# Two Chains on a Charged Patch: An Antibody Fv Against PadR

The surface this binder covers combines a helical stretch with neighbouring strands and the loops that join them. Basic side chains sit beside acidic ones, with aromatic rings and prolines between them. It belongs to PadR, a bacterial transcriptional regulator of the PadR family. The binder is an antibody Fv, a VH and a VL domain, whose loops share the patch.

Structures and outcomes alike are computed: each verdict on binding comes from a model's prediction of the interface, not from an experiment.

Target, PadR: MDPDKYNTLRKGLLEFLILGIVSSGRVYVAEMMQRLSKTDFATQEGTLYPLLSKMRREQLLDYEWQESETGPPRKYYKLAAAGRKQLAEFREYWKSLTSLIDELGKPSCK

Starting design, VH then VL: VH: EVQLVQSGAEVKKPGESLKISCKGSGYSFTSYYIGWVRQMPGKGLEWMGFIKPDNSKTNYAPSFQGQVTISADKSISTAYLQWSSLKASDTAMYYCARMPDPTDEGVYGSWGQGTLVTVSS VL: DIQMTQSPSSLSASVGDRVTITCRASQSVYDELAWYQQKPGKAPKLLIYAADNLQSGVPSRFSGSGSGTDFTLTISSLQPEDFATYYCQQYHYLPLTFGQGTKVEIK

Predicted starting complex, target first:
């Protein structure tokens, strides 16, 4: 698949994918990048850090400093209450959108 | 409406112990890191360390590790900075602050009024 | 540790002047950079967070810019109440670190 074909859609979805990743447990940025690199949503630190900063200002994420075996303490991210709510709302919206695509694509009957 | 209110000025002698306090109000105390910042007379700001009150996890700047103890009592929304044995070089203004806090869009970098600690023989 | 270097260390300016203070980090802190104002005998006051976001209640003549290693605080038209010492501070890495300060004096 051409990775650029859905570029506009992918840019709009990255925030929700991050909410999904963080919903599975507390994660470091390196872990987010690794999980995204296995998908069509691979990204760089230069893109991801500003997005995470924005999401924290929007109260979607919290972070905590935790001791790292290999260096200074590192931030790990977890969902805040508003982030959990927004992810749930997005999941419902996504279901409705897929249903709408199917319904509007059906042939007219009577 | 976020407020951090610190305990009053202290005059001490070298070797004495001291515990100063910072009481937070107007926000969810346990959800935010509280940091301590030293300002020596005529000098800039130095981060000493912080605590997240919900789990009492602390981090110290290397130069303050083992020199002070940071603690919190979440039942009274109060953070503490403590010395077991003061030195004359501990003479400074000490601020508590909630900084930086990316989890609250409207309230970042609230600071206490400062506690002047004077240690002289 | 991330060193934060401010320039200039001090400056004198007239009311109405445009004032620019720079801050350089020894390595990238992305956009996790704050600016503070401190007047004599007072606690620091947050002006700018996340490099360019104005704190609530701060006059619009203050602005921040930059990302990565190079950051700027600008006062578009200096007012008498703006003479103070200004500090930058990174909050991407521990230990949290401040610049050494820039004293702004009015001529």
């Amino acid at each position: 698949m051409d990775p650029d074909k859905y570029n506009t859609l992918r840019k709009g979805l990255l925030e929700f994918l991050i909410l999904g990743i963080v919903s599975s447990g507390r994660v470091y940025v390196a872990e987010m990048m690794q999980r995204l690199s296995k998908t069509d949503f691979a990204t760089q630190e230069g893109t991801l850090y500003p997005l995470l900063s924005k999401m924290r200002r929007e109260q979607l994420l919290d972070y905590e400093w935790q001791e790292s075996e290999t260096g200074p303490p590192r931030k790990y991210y977890k969902l805040a209450a508003a982030g959990r709510k927004q992810l749930a709302e997005f999941r419902e919206y996504w279901k409705s959108l897929t249903s709408l695509i199917d319904e509007l694509g059906k042939p007219s009957c009577k | 409406e976020v407020q951090l209110v610190q305990s009053g000025a202290e005059v001490k002698k070298p070797g004495e112990s001291l515990k100063i306090s910072c009481k937070g109000s107007g926000y969810s105390f346990t959800s935010y890191y509280i940091g301590w910042v030293r300002q020596m007379p005529g000098k800039g700001l130095e981060w000493m360390g912080f605590i997240k009150p919900d789990n009492s996890k602390t981090n110290y700047a290397p130069s303050f590790q083992g020199q002070v103890t940071i603690s919190a009592d979440k039942s009274i929304s109060t953070a503490y900075l403590q010395w077991s044995s003061l030195k004359a070089s501990d003479t400074a203004m000490y601020y508590c602050a909630r900084m930086p806090d990316p989890t609250d869009e409207g309230v970042y970098g609230s600071w206490g009024q400062g506690t002047l600690v004077t240690v002289s023989s | 540790d991330i060193q934060m270097t401010q320039s200039p260390s001090s400056l004198s300016a007239s009311v109405g002047d445009r004032v620019t203070i720079t801050c350089r980090a020894s390595q990238s802190v992305y956009d996790e950079l704050a600016w503070y104002q401190q007047k004599p005998g007072k606690a620091p006051k947050l002006l700018i967070y996340a490099a360019d976001n104005l704190q609530s209640g701060v006059p619009s003549r203050f602005s921040g810019s930059g990302s990565g290693t190079d950051f700027t605080l600008t006062i578009s038209s200096l007012q008498p109440e703006d003479f103070a010492t200004y500090y930058c501070q990174q909050y991407h890495y521990l230990p949290l670190t401040f610049g050494q300060g820039t004293k702004v004096e009015i001529k």

Numbering runs sequentially along each chain, so it can differ from standard antibody schemes.

On the target, Arg56, Arg57 and Lys75 supply positive charge, Glu45, Asp62, Glu64 and Glu67 negative charge, and Tyr49, Tyr63 and Trp65 aromatic surface. In the starting model, VH lies largely over the Arg56 to Trp65 stretch. VL reaches Glu45, Tyr49, Arg56, Arg57, Trp65, Pro73 and Lys75.

## VH Asp104→Glu, VH Glu105→Lys and VL Tyr93→Gln

What happens when two neighbouring acids in CDR-H3 become Glu and Lys, while a CDR-L3 tyrosine becomes Gln?

Predicted binding is stronger, and all three mutations carry forward. VH Asp104 has only slight contact with the target's Gln59; Glu104 forms a salt bridge with Arg56. VH Glu105 lies against Arg57, whereas Lys105 pairs with Asp62 and hydrogen-bonds to Tyr63. VL Gln93 rests on Pro72. The new charge pairs probably help, but the mutations are tested together, so none earns the credit alone.

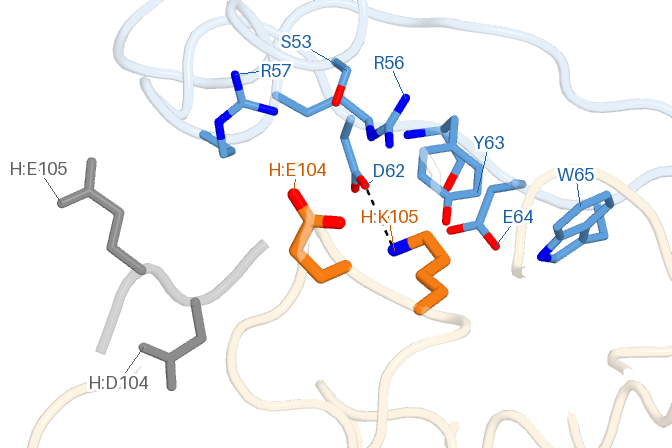
VH Glu105→Lys and Asp104→Glu, with the old binder laid onto the new pose, near target residues Ser53, Arg56, Arg57, Asp62, Tyr63, Glu64 and Trp65; old side chains are gray, new ones orange and the target's blue. These views use one predicted model apiece and draw its polar contacts as dashes; the discussion ignores those that don't recur across predictions.

## VH Thr103→Asn, VL Glu32→Lys and VL Ala50→Ser

How does the best design so far respond to a larger polar side chain in CDR-H3, a reversed charge in CDR-L1 and a small hydroxyl in CDR-L2?

Predicted affinity decreases sharply, and the mutant is set aside. Before the change, VH Thr103 hydrogen-bonds to Arg56 through both side chain and backbone, VL Glu32 bridges Arg56 and Lys75, and VL Ala50 touches Arg57. The mutant's placement is too uncertain to read new contacts. Lys32 would put positive charge near two basic residues, a likely problem, though the share of each mutation is unknown.

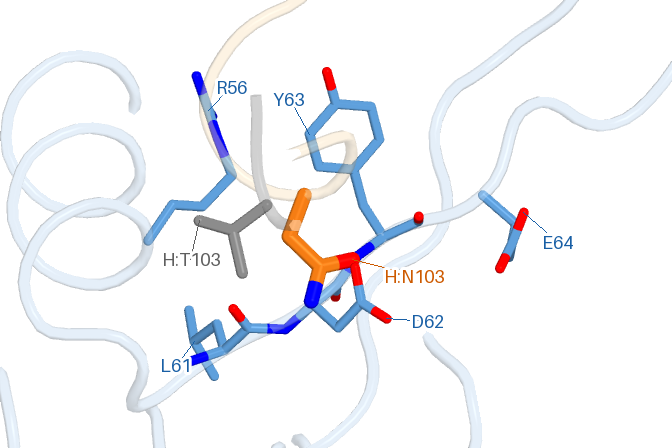
VH Thr103→Asn, with the variant laid onto the earlier design's pose, near target residues Arg56, Leu61, Asp62, Tyr63 and Glu64.

## VH Pro102→Val

Can valine stand in for proline in CDR-H3?

The model says predicted binding is weaker, so Pro102 stays. Pro102 itself only grazes the target's Asp62, and Val102 actually gains packing on Arg57. Elsewhere, however, VH Lys105 loses its salt bridge with Asp62, and VH Tyr33 trades a hydrogen bond to Glu64 for contacts with Trp65. Losing the charge pair may outweigh the added packing.

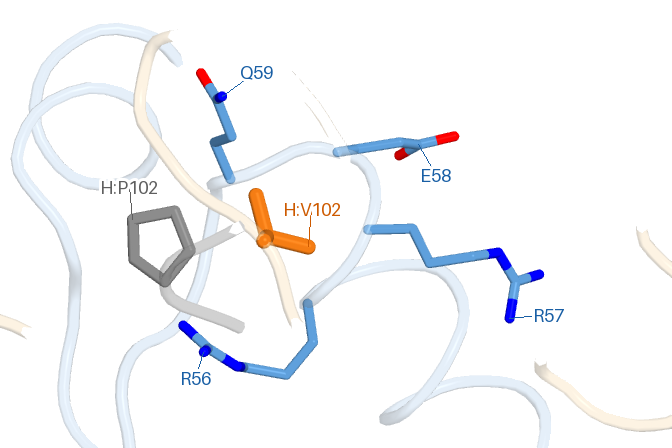
VH Pro102→Val, with the old binder laid onto the new pose, near target residues Arg56, Arg57, Glu58 and Gln59.

## VH Met99→Thr

What does a smaller, more polar residue do at the start of CDR-H3, away from the target?

Predicted affinity increases, and Thr99 joins the best design so far. Neither Met99 nor Thr99 holds a steady contact with PadR. The visible change is at VH Thr103, which now packs on Gln59 and Leu61. Thr99 may act indirectly through the loop, but the contacts do not establish how.

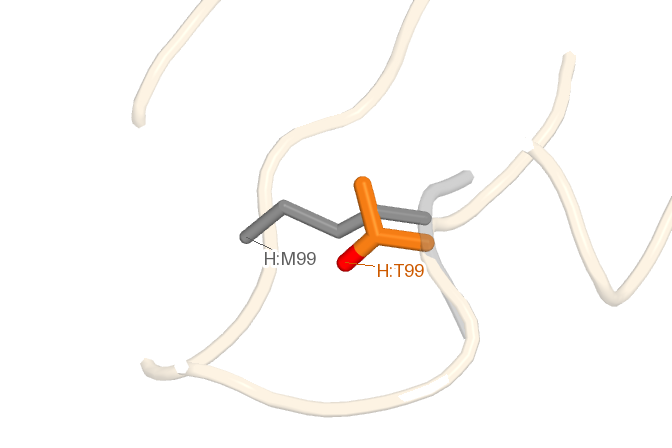
VH Met99→Thr, with no target residue close enough to be drawn.

## VL Leu94→Trp

Would a large aromatic ring suit the CDR-L3 position facing Trp65 and Pro73?

Here predicted binding is much weaker, and Leu94 is retained. Both leucine and tryptophan pack on the target's Trp65 and Pro73, so the direct partners are unchanged. VH loses a hydrogen bond from Asn59 to Glu67 and the packing of Thr103 on Gln59. Tryptophan's extra bulk may be poorly accommodated.

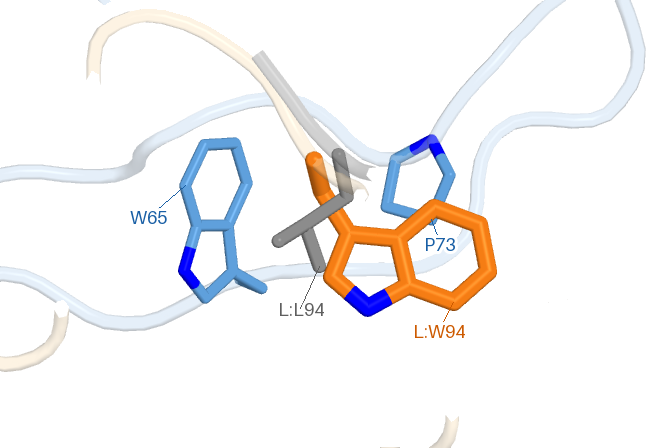
VL Leu94→Trp near target residues Trp65 and Pro73.

## VH Asp101→Glu, VH Thr103→Ser and VL Leu94→Arg

What if CDR-H3 receives a longer acid and a serine while CDR-L3 receives an arginine?

Despite new charge pairs, predicted affinity falls a long way; none of the mutations is kept. Glu101 bridges Arg56, and VL Arg94 bridges Glu67 while still packing on Trp65 and Pro73. Ser103, by contrast, keeps only slight contacts where Thr103 hydrogen-bonds to Arg56 and Gln59 and packs on Gln59, Leu61 and Asp62. Serine's missing methyl group may contribute, but the three effects cannot be separated.

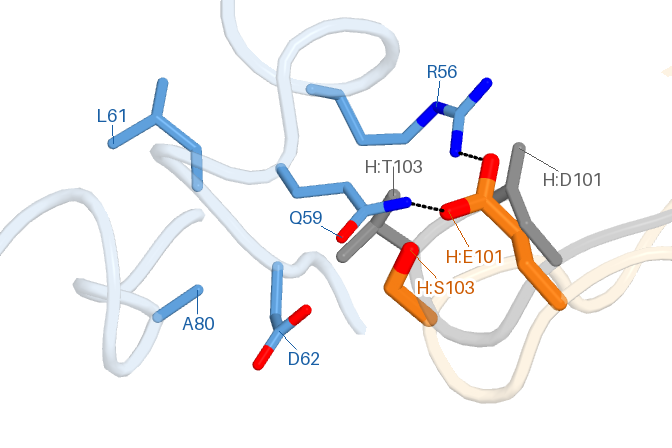
VH Thr103→Ser and Asp101→Glu near target residues Arg56, Gln59, Leu61, Asp62 and Ala80.

## VH Gly106→Phe

Does a phenylalanine in place of a CDR-H3 glycine make use of the aromatic surface nearby?

It does make contact, yet predicted binding is far weaker, and Gly106 remains. Gly106 only brushes Tyr63; Phe106 packs on both Tyr63 and Trp65. In exchange, VH Thr103 loses packing on Leu61 and Asp62, and the backbone hydrogen bond from Lys105 to Tyr63 disappears. The large ring probably disturbs neighbours that a glycine leaves in place.

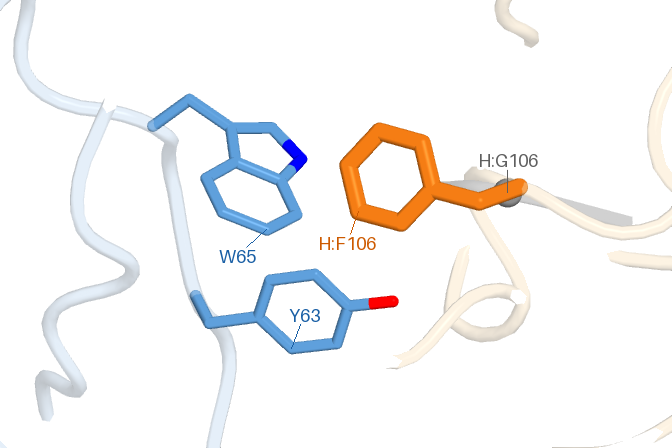
VH Gly106→Phe near target residues Tyr63 and Trp65.

## VH Lys57→Arg, VH Lys105→Ser and VL Gln93→Ser

How does the interface fare with arginine in CDR-H2 and serine in both CDR-H3 and CDR-L3?

Predicted affinity drops heavily, leaving the best design so far unchanged. In that design, Lys57's side chain hydrogen-bonds to the backbone of Trp65, Lys105 pairs with Asp62, and VL Gln93 packs on Pro72. The model does not place the mutant reliably enough to list replacements. Serine cannot supply Lys105's positive charge, a plausible part of the loss, but the mutations are not isolated.

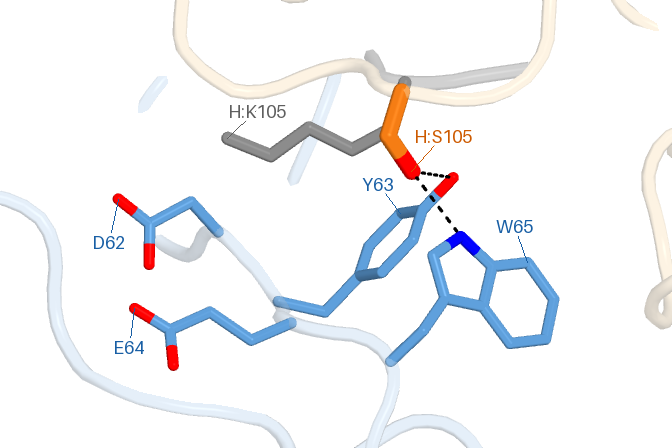
VH Lys105→Ser near target residues Asp62, Tyr63, Glu64 and Trp65.

## VL Glu32→Gln

Is a side chain of similar size enough in CDR-L1 if its negative charge is removed?

Apparently not: predicted binding is weaker, and Glu32 stays. Glu32 forms salt bridges with the target's Arg56 and Lys75. Gln32 hydrogen-bonds to Ser53 and Arg56 instead, but it has no charge to offer the two basic residues, which likely explains the loss.

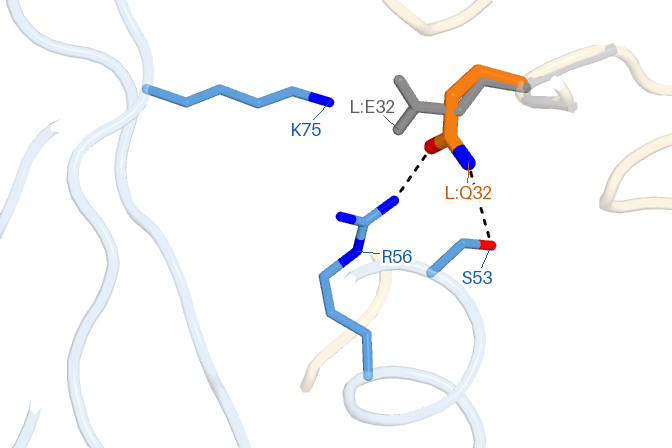
VL Glu32→Gln near target residues Ser53, Arg56 and Lys75.

## VH Glu104→Arg

What follows when the charge at this CDR-H3 position is reversed?

The mutant has much weaker predicted binding and is not adopted. Glu104's salt bridge with Arg56 vanishes, and Arg104 only skims Arg57. VH Thr103 also loses its packing on Gln59 and Leu61. Positive charge facing a basic part of PadR is the likely difficulty.

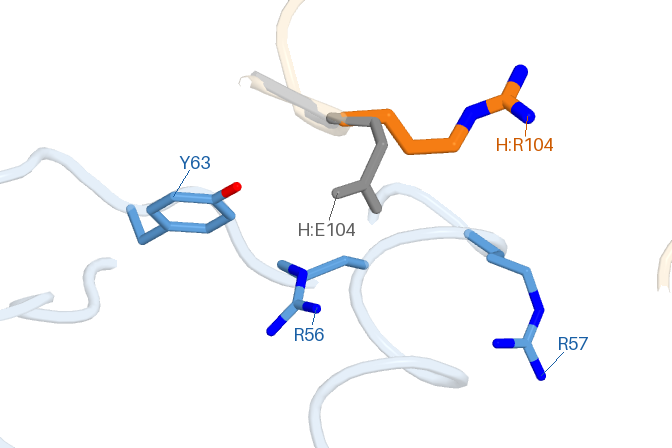
VH Glu104→Arg near target residues Arg56, Arg57 and Tyr63.

## VH Asp101→Tyr

How does an aromatic residue perform in CDR-H3 where a short acid stands?

Predicted affinity increases, and Tyr101 becomes part of the best design so far. Asp101 makes only light contact with Gln59, while Tyr101 packs on Arg57. The broad ring probably offers this arginine a better surface than the small acid does.

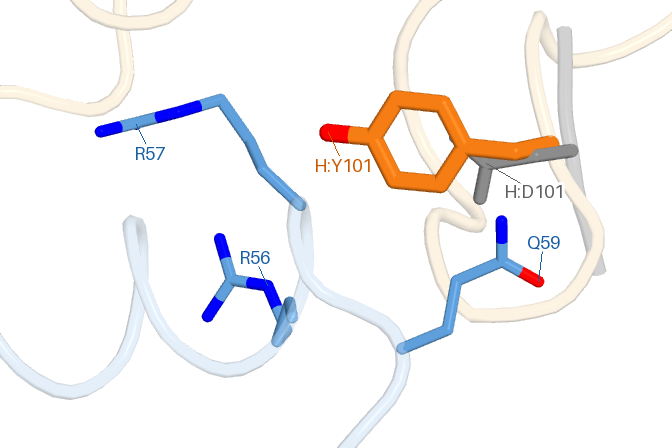
VH Asp101→Tyr near target residues Arg56, Arg57 and Gln59.

## VL His92→Phe

Does CDR-L3 need histidine beside the target's Tyr49, or will phenylalanine serve?

Predicted binding is about the same, and His92 is kept. Both rings pack on Tyr49. The backbone hydrogen bond to Lys75 moves from VL Tyr91 to Phe92, while VL Asp31 and Ala50 gain contacts with Arg57. Aromatic character seems sufficient here.

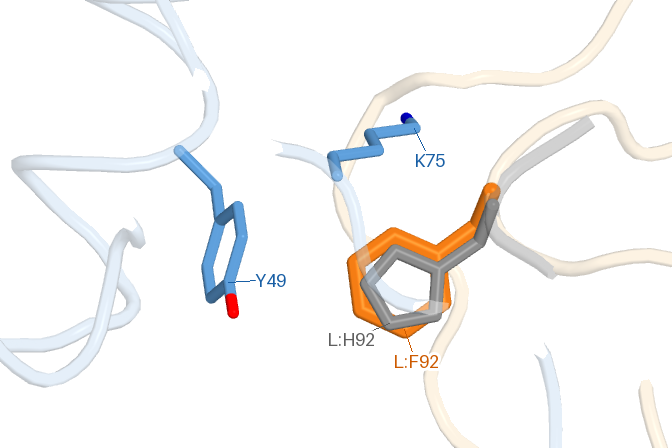
VL His92→Phe near target residues Tyr49 and Lys75.

## VH Phe50→Lys, VH Thr103→Lys and VL Gln93→Tyr

What do two added lysines in VH and a tyrosine in CDR-L3 do together?

They leave predicted affinity far lower, so all three are dropped. Lys50 still packs on Trp65, and Lys103 gains a salt bridge with Asp62, but the side-chain hydrogen bond from Thr103 to Arg56's backbone is gone. VL Tyr93 gives up Pro72 for a faint touch on Trp65, and VH Lys52 loses its salt bridge with Glu64. Extra positive charge near Arg56 may hurt, though no single mutation can be blamed.

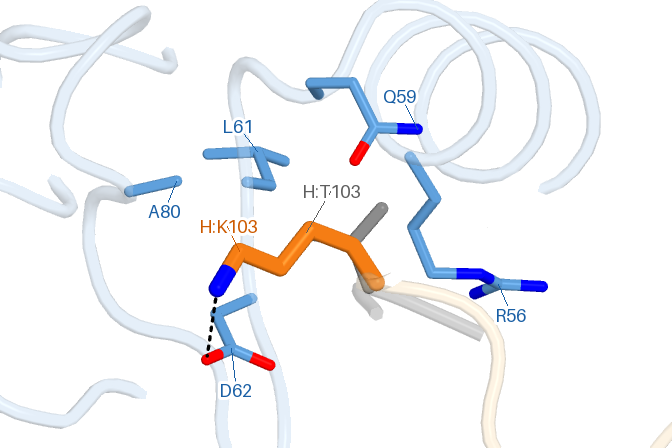
VH Thr103→Lys near target residues Arg56, Gln59, Leu61, Asp62 and Ala80.

## VL Glu32→Asp

Can a shorter acid do the work of glutamate in CDR-L1?

By the model's account it can: predicted binding is essentially unchanged, and Glu32 stays in place. Asp32 retains the salt bridges with Arg56 and Lys75. Keeping the negative charge appears to matter more than the exact side-chain length.

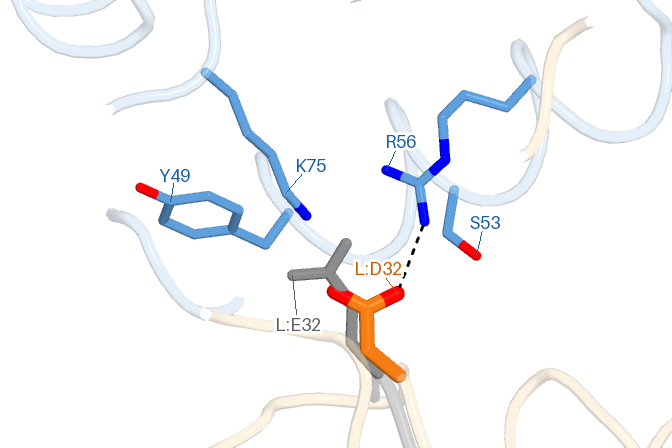
VL Glu32→Asp near target residues Tyr49, Ser53, Arg56 and Lys75.

## VH Pro102→Gln, VL Ala50→Ser and VL Asn53→Gln

How do three polar replacements, one in CDR-H3 and two in CDR-L2, add up?

Predicted affinity holds level, and the best design so far keeps its original residues. Gln102, like Pro102, makes only marginal contact. Ser50 gains a hydrogen bond to Arg57, while Gln53 keeps Asn53's packing on Arg57 but loses its hydrogen bond. That exchange may balance out, although the combined mutant cannot show each effect separately.

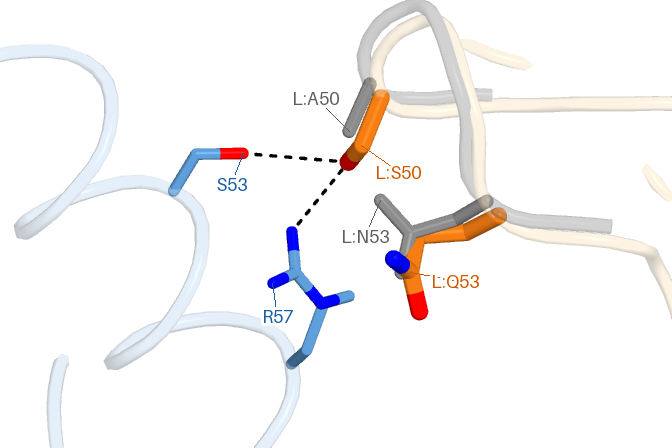
VL Ala50→Ser and Asn53→Gln near target residues Ser53 and Arg57.

## VL Gln93→Arg

Does a longer, charged side chain improve on glutamine in CDR-L3?

Predicted binding is weaker, and Gln93 stays. Gln93 packs on Pro72; Arg93 makes only glancing contact with Trp65 and Pro72. VH Tyr33 also loses its hydrogen bond to Glu64. The larger charged side chain seems to fit less well.

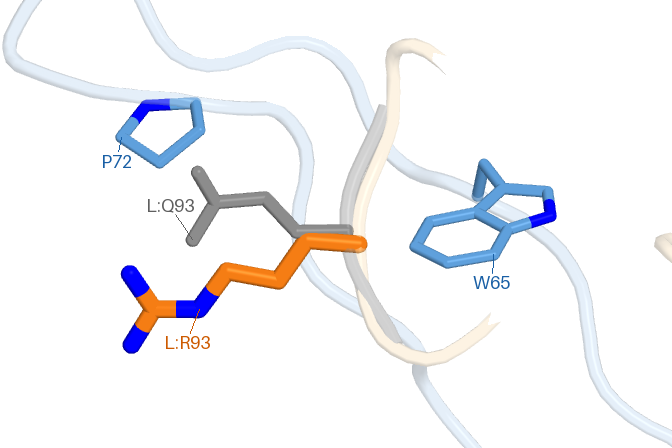
VL Gln93→Arg near target residues Trp65 and Pro72.

## The overall best design

The best design overall carries VH Met99→Thr, Asp101→Tyr, Asp104→Glu and Glu105→Lys, together with VL Tyr93→Gln. Its predicted binding is far stronger than the starting design's.

Final design, VH then VL: VH: EVQLVQSGAEVKKPGESLKISCKGSGYSFTSYYIGWVRQMPGKGLEWMGFIKPDNSKTNYAPSFQGQVTISADKSISTAYLQWSSLKASDTAMYYCARTPYPTEKGVYGSWGQGTLVTVSS VL: DIQMTQSPSSLSASVGDRVTITCRASQSVYDELAWYQQKPGKAPKLLIYAADNLQSGVPSRFSGSGSGTDFTLTISSLQPEDFATYYCQQYHQLPLTFGQGTKVEIK

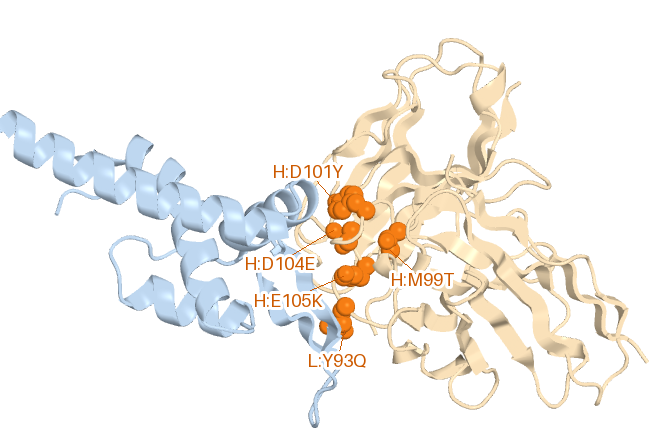
The whole final complex, with the target pale blue, the binder pale orange and the side chains that differ from the start shown as orange spheres.

## What this target wants from a binder

The predictions favor charges matched to the target's own. Near Arg56 and Lys75, VL position 32 needs an acid: Glu and Asp perform alike, while neutral Gln is weaker. VH position 104 also favors an acid facing Arg56, and Arg there is strongly disfavored. Lys at VH 105 suits Asp62, although its support comes from mutations tested in groups.

Shape matters alongside charge. VH 101 favors Tyr against Arg57 over Asp, and VL 92 accepts either His or Phe against Tyr49. Leu suits VL 94, facing Trp65 and Pro73; Trp is much weaker there despite keeping both partners. Gly is favored over Phe at VH 106. At VL 93, Gln is preferred to Arg, while the evidence on Tyr and Ser comes only from combinations.

Thr at VH 103 links Arg56, Gln59, Leu61 and Asp62. Mutants with Asn, Ser or Lys there all fare far worse, but always with other mutations present, so caution about replacing it is sensible rather than proven. Thr is favored over Met at VH 99 without a direct contact to explain it. At VH 102, Val is weaker than Pro, while Gln is tolerated within a combination.

The broad lesson is to avoid positive charge facing Arg56, and not to trade an established network for one new contact. Added bulk or an extra salt bridge can look attractive locally while the predicted interface as a whole gets weaker.